The target was a DUF2158 domain-containing protein from Pseudomonadota.

Target sequence: MKYADGQQIRLGDRVKLGKDENGKVVCLIEVGEYLPGEDWLYLKEGIMTRFPQFGHIHYKKAEEDLQLIARAGEPPK

Starting minibinder sequence: SELDIEAVIAITHKGKTYKIRITEDGDVYVEGEDPDYIAEIVKEAIKKTESKTASSLAIAITKAIKEAQ

Predicted complex (target, then binder):
């Protein structure tokens, strides 16, 4: 599953939704990868994200409003 | 119904957690305190949202629940 700009969505990505720039990709459901405590595999498809102000948001497909800020362990560019 | 889930949103507000599941048919299921009341708030927020993207729904639903509390 890729962002709207064509970059691959990866576990631990820092993401933004509108003005909330503190989101994180916590589960890659179809790949079976997730951060500790973030087992959302029962949803079968897509990804799970976590935003401090919104909680968890499940994405079945890429949306333009969901944008990559930085990979895990990398500074934002 | 747990089949055909379109969106899952989990919100914590004032120490209470609401797990909200929205089906592709537009049904709303709430786990948490006062589920029928929260479900009605969520349904109204969904109706007001022209874009039915996961992003737009999450923003609208979070706002509606916080304003009702």
């Amino acid at each position: 599953m890729k962002y709207a700009d064509g970059q691959q969505i990866r576990l631990g990505d820092r993401v933004k939704l509108g003005k909330d720039e503190n989101g994180k990709v916590v589960c890659l459901i179809e790949v079976g990868e997730y951060l500790p405590g973030e087992d959302w595999l029962y949803l079968k498809e897509g990804i799970m994200t976590r935003f401090p102000q919104f909680g968890h948001i499940h994405y079945k497909k890429a949306e333009e409003d969901l944008q990559l800020i930085a990979r895990a362990g990398e500074p934002p560019k | 119904s747990e089949l055909d889930i379109e969106a899952v949103i989990a919100i914590t507000h004032k120490g209470k957690t609401y797990k909200i599941r929205i089906t592709e048919d537009g049904d709303v299921y709430v786990e948490g305190e006062d589920p029928d009341y929260i479900a009605e708030i969520v349904k109204e927020a969904i109706k007001k949202t022209e874009s039915k993207t996961a992003s737009s729904l999450a923003i609208a639903i979070t706002k509606a629940i916080k304003e009702a509390q």

Nothing was measured: all structures and outcomes described here are computational predictions.

## Round 1

Val8Ala in the binder's first strand and Arg21Glu in its second gave a predicted gain over the starting design. Ala8 kept the backbone pairing with target His58 and the packing against target Leu43, and now also lay against His58. Arg21 had lacked a steady partner, whereas Glu21 rested against target Tyr42 and hydrogen bonded to it. Either substitution could have been responsible. Both entered the template, the best design so far and the basis for the next round.

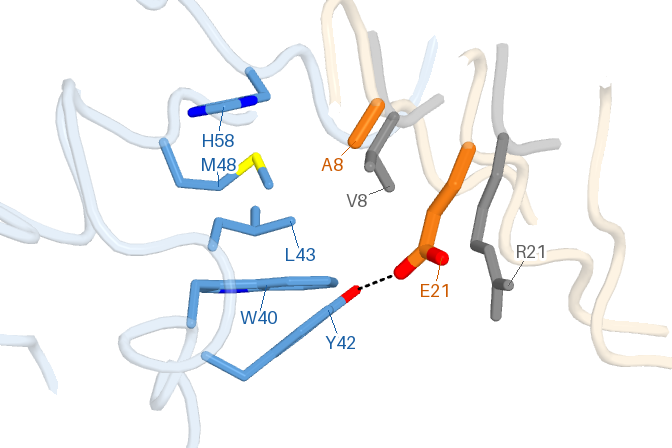
Val8Ala and Arg21Glu, with old side chains in gray, new ones in orange, and target residues including Tyr42, Leu43 and His58 in blue. Dashes in these pictures mark polar contacts in a single prediction; the discussion ignores those that don't recur across predictions.

## Round 2

With Ile5Pro in a loop and Lys66Asp in the second helix, the design ranked worse, and the template stood. Pro5 exchanged isoleucine's packing against target Leu43 for a backbone hydrogen bond to target Lys60. Asp66, shorter than lysine and opposite in charge, lost the hydrogen bond to the backbone of target Gln53. Binder Glu24 also lost its salt bridge to Lys60.

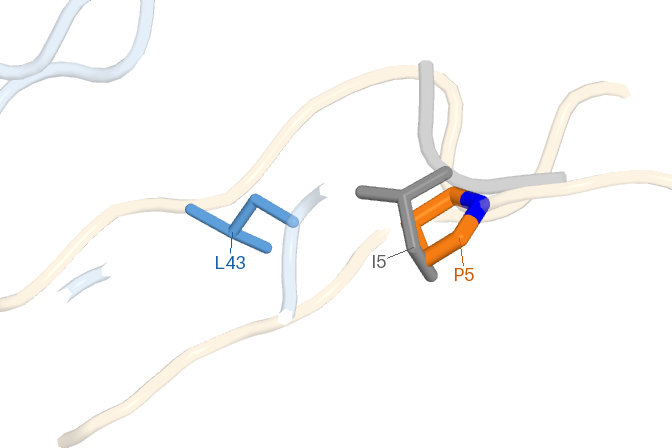
Ile5Pro with target Leu43.

## Round 3

Leu3Tyr in the N-terminal loop and Ala54Ser in the second helix left predicted binding about the same. Position 3 had no consistent target contact with either side chain. Ser54 stayed against target Tyr59 and added hydrogen bonds to target Glu63 and the backbone of target His58. These may only have repaid the cost of taking a hydroxyl out of water. Neither substitution was kept.

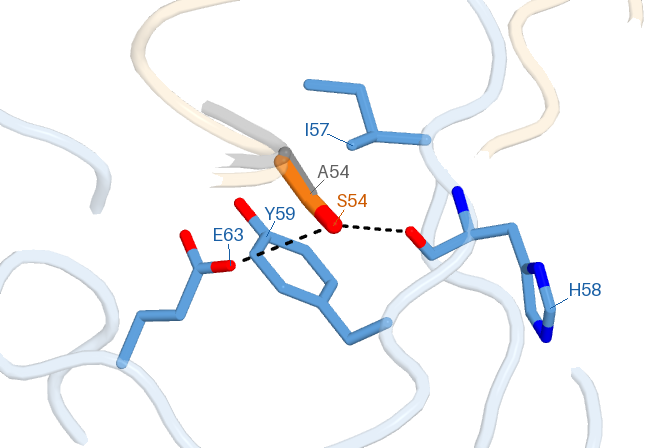
Ala54Ser with target Ile57, His58, Tyr59 and Glu63.

## Round 4

The strand substitutions Ala8Arg and Glu21Arg made a poorer predicted binder and were dropped. The binder shifted on the target, and Arg8 lost alanine's backbone pairing with target His58 while only grazing target Leu43 and its neighbours. Arginine was probably too large for this site. Restoring Arg21 also removed the contacts with target Tyr42, so the loss could not be assigned to one position.

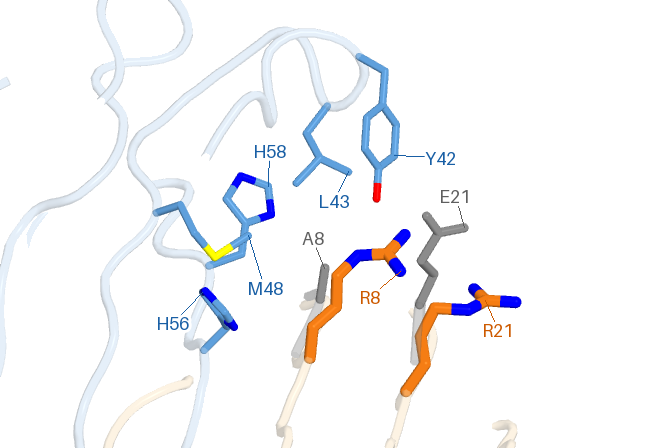
Ala8Arg and Glu21Arg with target Tyr42, Leu43, His56 and His58.

## Round 5

Ala10Leu, Lys19Glu and Glu21Met, all in the strands, weakened predicted binding. Leu10 kept alanine's contacts with target His56 and also reached target Trp40. Glu19 formed a hydrogen bond to target Tyr42, which lysine had only brushed, but Met21 lost glutamate's bond and packing there. The new contacts may not have made up for those of Glu21. The template was unchanged.

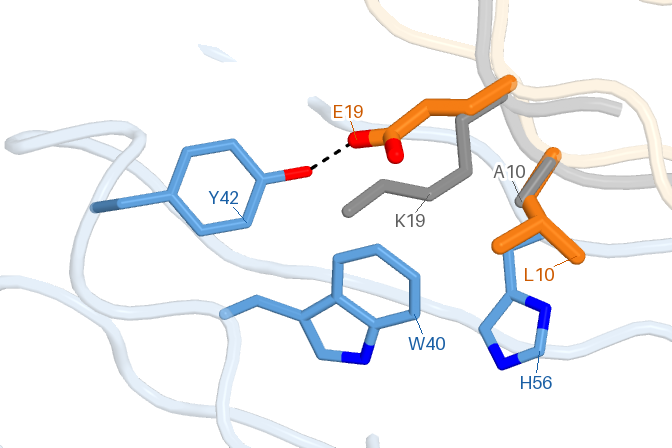
Ala10Leu and Lys19Glu with target Trp40, Tyr42 and His56.

## Round 6

Ile11Phe in the first strand, paired with Ala54Ser, ranked better and gave a new template. Ser54 again added hydrogen bonds to target Glu63 and the backbone of target His58. Phe11, like isoleucine, only skimmed target Phe54 and Gly55, and binder Thr62 eased away from that phenylalanine. Since Ala54Ser had brought no gain in round 3, Phe11 or the combination probably mattered, though the contacts did not show how.

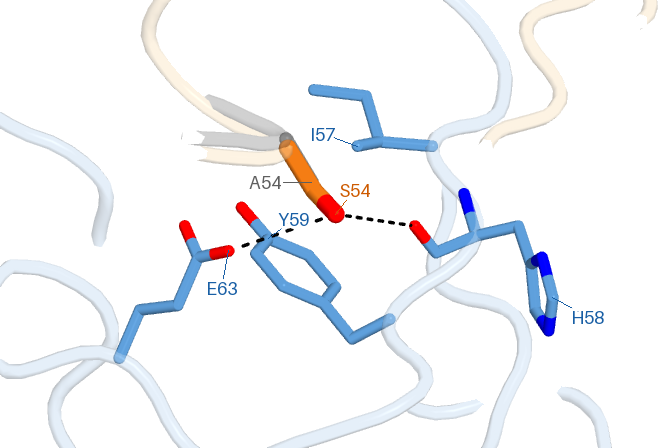
Ala54Ser beside target His58, Tyr59 and Glu63.

## Round 7

A predicted loss followed Glu6Arg, Ala8Ser and Lys66Arg, and none was retained. In the first strand, Arg6 replaced a salt bridge to target Lys60 with a glancing contact. Ser8 kept alanine's contacts but put a polar group beside the hydrophobic target Leu43. Arg66 preserved the bond to the backbone of target Gln53. Nearby, binder Ile5 and Ala10 lost their packing, which suggested a less snug strand.

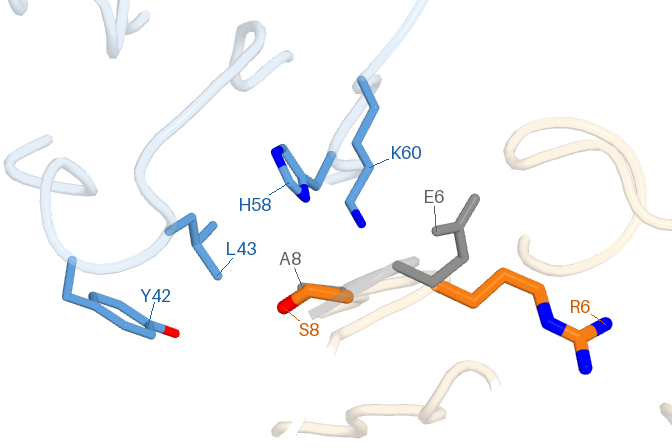
Ala8Ser and Glu6Arg with target Leu43, His58 and Lys60.

## Round 8

Glu21Phe in the second strand and Ala58Met in the second helix ranked worse, leaving the template as it was. Phe21 lay against target Tyr42 and Leu43 but could not supply glutamate's hydrogen bond. Met58 reached target Phe54 as well as Ile57, alanine's partner. Binder Lys19 and Lys66 lost their hydrogen bonds to the target too, so the added hydrophobic contact apparently did not offset the polar contacts given up.

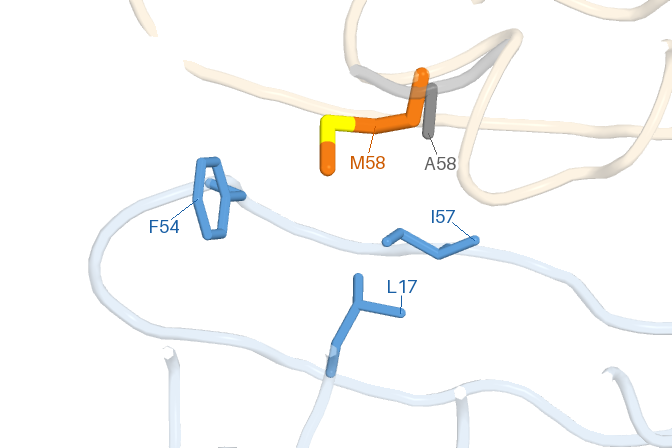
Ala58Met with target Leu17, Phe54 and Ile57.

## Round 9

Leu3Tyr, Ile9Val and Thr62Val together made a better predicted binder, and all three were carried forward. In the second helix, Val62 packed against target Phe54, which threonine had scarcely reached. Valine has a methyl in place of threonine's hydroxyl, plausibly a better match for an aromatic ring, although its effect was not isolated. Val9 remained at the fringe of the interface in the first strand, and Tyr3 had no steady partner.

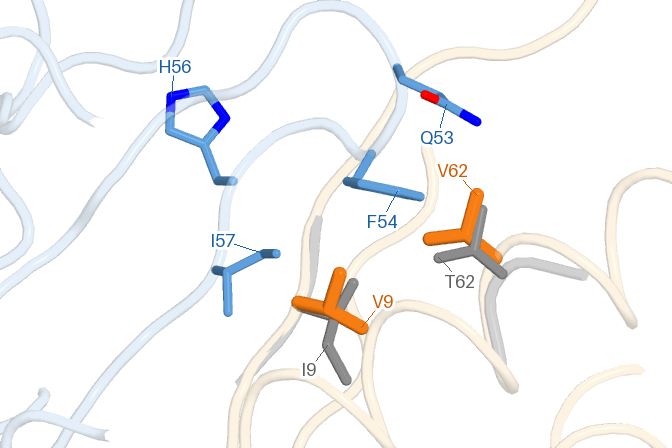
Thr62Val and Ile9Val with target Gln53, Phe54, His56 and Ile57.

## Round 10

Predicted binding was far weaker with Phe11Tyr and Ser55Trp, and both were discarded. From the second helix, Ser55 had hydrogen bonded to target Tyr59, Glu63 and Asp65. Tryptophan lost all of these bonds and lay against target Leu17, Phe54 and Ile57. Tyr11 remained peripheral, so the broken polar network was the likelier cause.

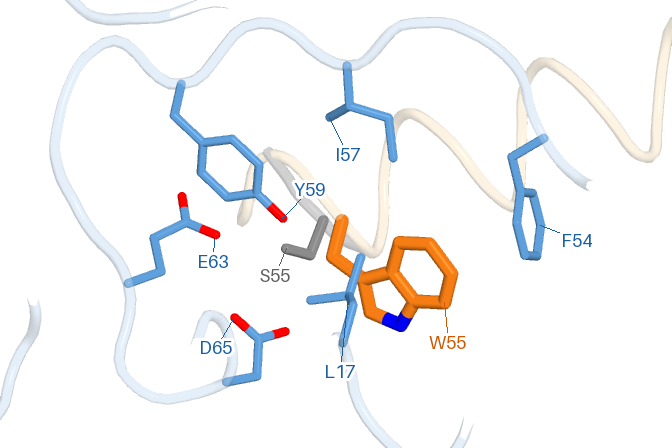
Ser55Trp with target Leu17, Phe54, Ile57, Tyr59, Glu63 and Asp65.

## Round 11

Phe11Trp, Lys19Gln and Lys66Arg produced a large predicted loss, and the template was kept. The contacts did not explain it. Trp11 still only brushed target Phe54 and Gly55, Gln19 kept the hydrogen bond to target Tyr42, and Arg66 kept the one to the backbone of target Gln53.

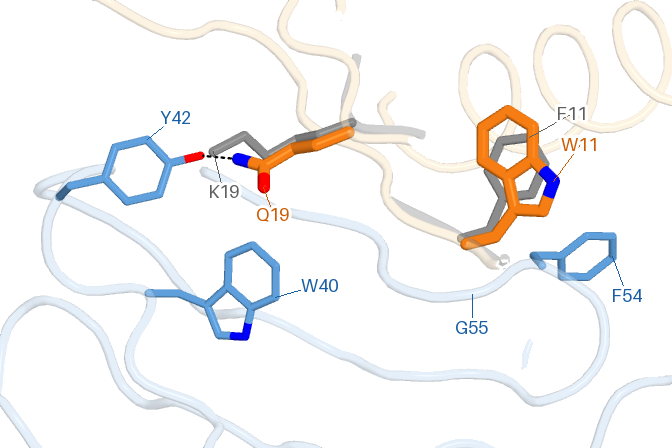
Lys19Gln and Phe11Trp with target Trp40, Tyr42, Phe54 and Gly55.

## Round 12

The design carrying Glu2Asn and Ala7Met ranked better and became the template. Loop position 2 had no lasting target contact before or after, and Met7 in the first strand, like alanine, only grazed target His58. The adjacent binder Ala8 gained a further backbone hydrogen bond to His58. The strand may have settled more favorably, but neither substitution was tested alone.

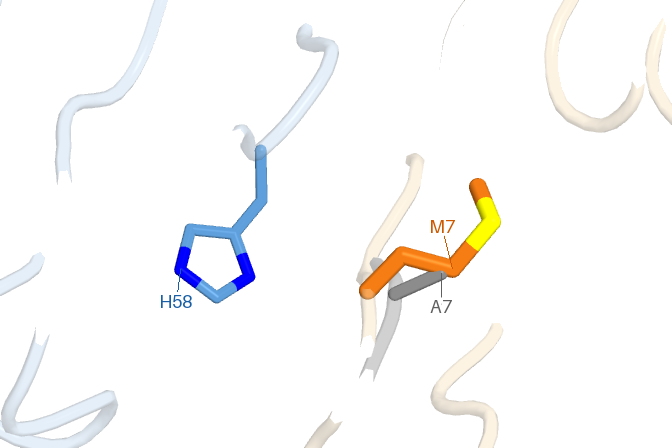
Ala7Met with target His58.

## Round 13

Asp4Asn and Glu6Phe ranked about level with the template and were not adopted. Loop position 4 had no steady contact in either form. Phe6 gave up the salt bridge to target Lys60, while binder Ile5 gained a backbone hydrogen bond to that lysine. The Glu6 salt bridge therefore seemed replaceable, at least in this setting.

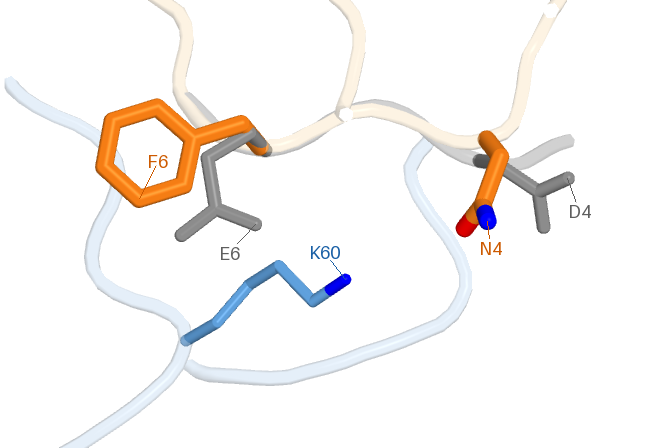
Glu6Phe and Asp4Asn with target Lys60.

## Round 14

Ala8Ser with Ser55Gly made a much poorer predicted binder, which was set aside. Ser8 kept the backbone pairing with target His58 but lost the packing against it and target Leu43. Gly55, with no side chain, lost serine's hydrogen bonds to target Tyr59 and Glu63 and its packing against target Leu17. Binder Ser54 also lost a bond to Glu63. The strand and helix were probably both loosened.

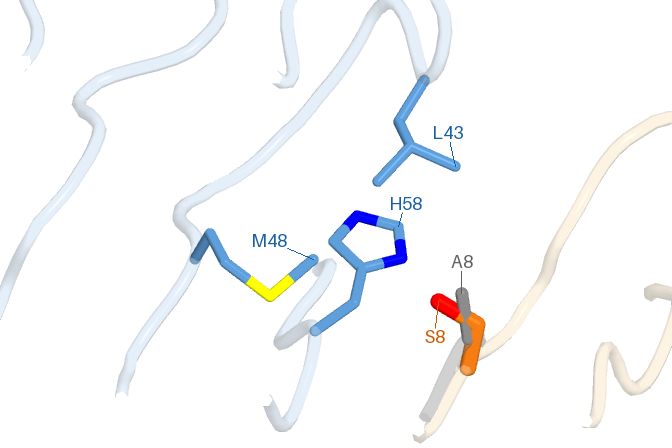
Ala8Ser with target Leu43, Met48 and His58.

## Round 15

There was no appreciable change in predicted binding with Lys19Arg and Ile46Val, so the template stayed. Arg19 lost lysine's hydrogen bond to target Tyr42 and only skirted that ring and target Trp40, suggesting that the bond contributed little. Position 46, in the first helix, did not engage the target with either side chain.

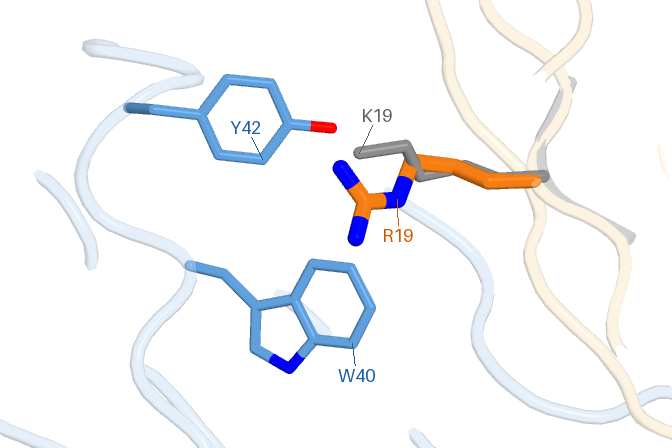
Lys19Arg with target Trp40 and Tyr42.

## Round 16

Ala8Ser and the loop substitution Glu24Gly gave a predicted loss and were not kept. Ser8 stayed paired with target His58 but lost the additional backbone bond to it and the packing against target Leu43. Gly24 removed a salt bridge to target Lys60. Every design with Ser8 had ranked worse, consistent with a preference for a nonpolar group there, though other substitutions always accompanied it.

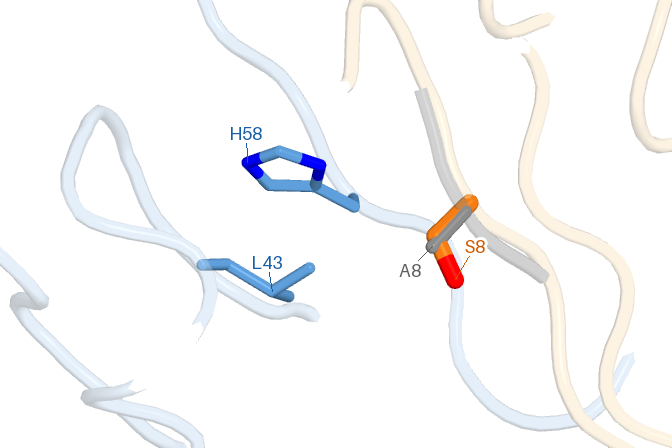
Ala8Ser beside target Leu43 and His58.

## Round 17

With Glu24Leu and Ser55Asp, the design ranked far worse, and neither was carried forward. Leu24 could not form the salt bridge to target Lys60. Asp55 kept a hydrogen bond to target Tyr59 and a backbone bond to target Glu63, but lost serine's side-chain bond to Glu63. It also placed a negative charge near that glutamate and target Asp65, so repulsion probably contributed.

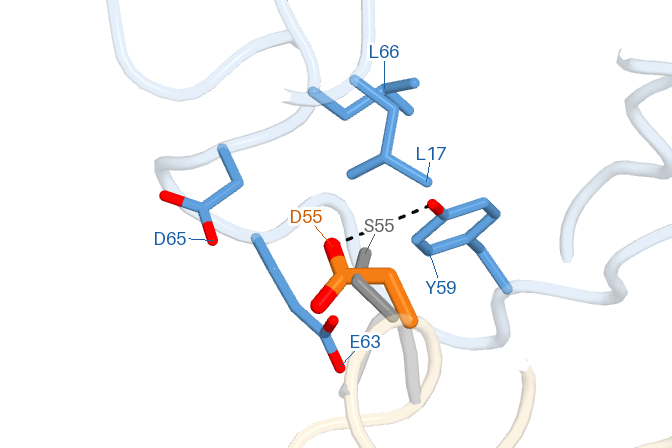
Ser55Asp with target Leu17, Tyr59, Glu63 and Asp65.

## Final design

The template from round 12 was the best design overall and a far better predicted binder than the start, with a confidently modelled interface. It carried Glu2Asn, Leu3Tyr, Ala7Met, Val8Ala, Ile9Val, Ile11Phe, Arg21Glu, Ala54Ser and Thr62Val.

Final sequence: SNYDIEMAVAFTHKGKTYKIEITEDGDVYVEGEDPDYIAEIVKEAIKKTESKTSSSLAIAIVKAIKEAQ

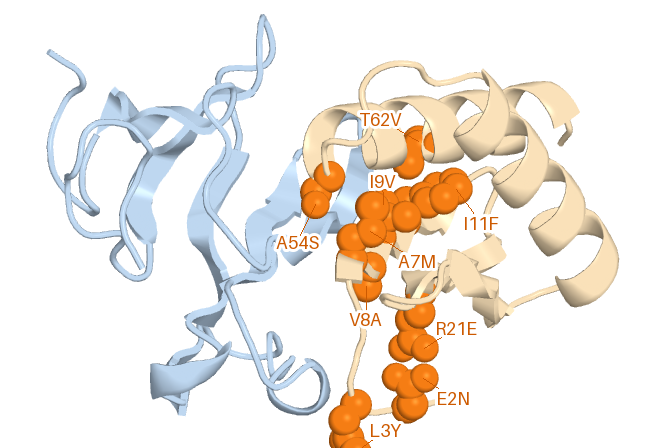
The final complex, with the target in pale blue, the binder in pale orange and side chains that differ from the start as orange spheres.

## What the predictions favored

The predictions favored a binder strand paired through the backbone of positions 8 and 10 with target His58 and His56. Small, nonpolar alanine appeared to suit position 8, beside target Leu43. Around this strand, the best design had Ile5 against Leu43, Glu21 bonded to target Tyr42, and Glu24 paired with target Lys60. The polar contacts of binder Glu6 and Lys19 seemed less important.

On the second helix, they favored a small, uncharged hydrogen bond donor, Ser55, facing target Tyr59 and Glu63, with binder Ser54 alongside. Further along, the aliphatic Ala58, Ile59 and Val62 covered the target's hydrophobic patch of Leu17, Phe54 and Ile57, and binder Lys66 reached the backbone of target Gln53.

The clearest things to avoid were bulk, negative charge or a missing side chain at binder position 55, each of which accompanied a large predicted loss. Designs also ranked worse with serine or arginine at 8, with Glu21 replaced, or, by a wide margin and for no evident reason at that site, with Phe11 enlarged. All of these substitutions came in combinations, so the preferences at single positions remain inferences.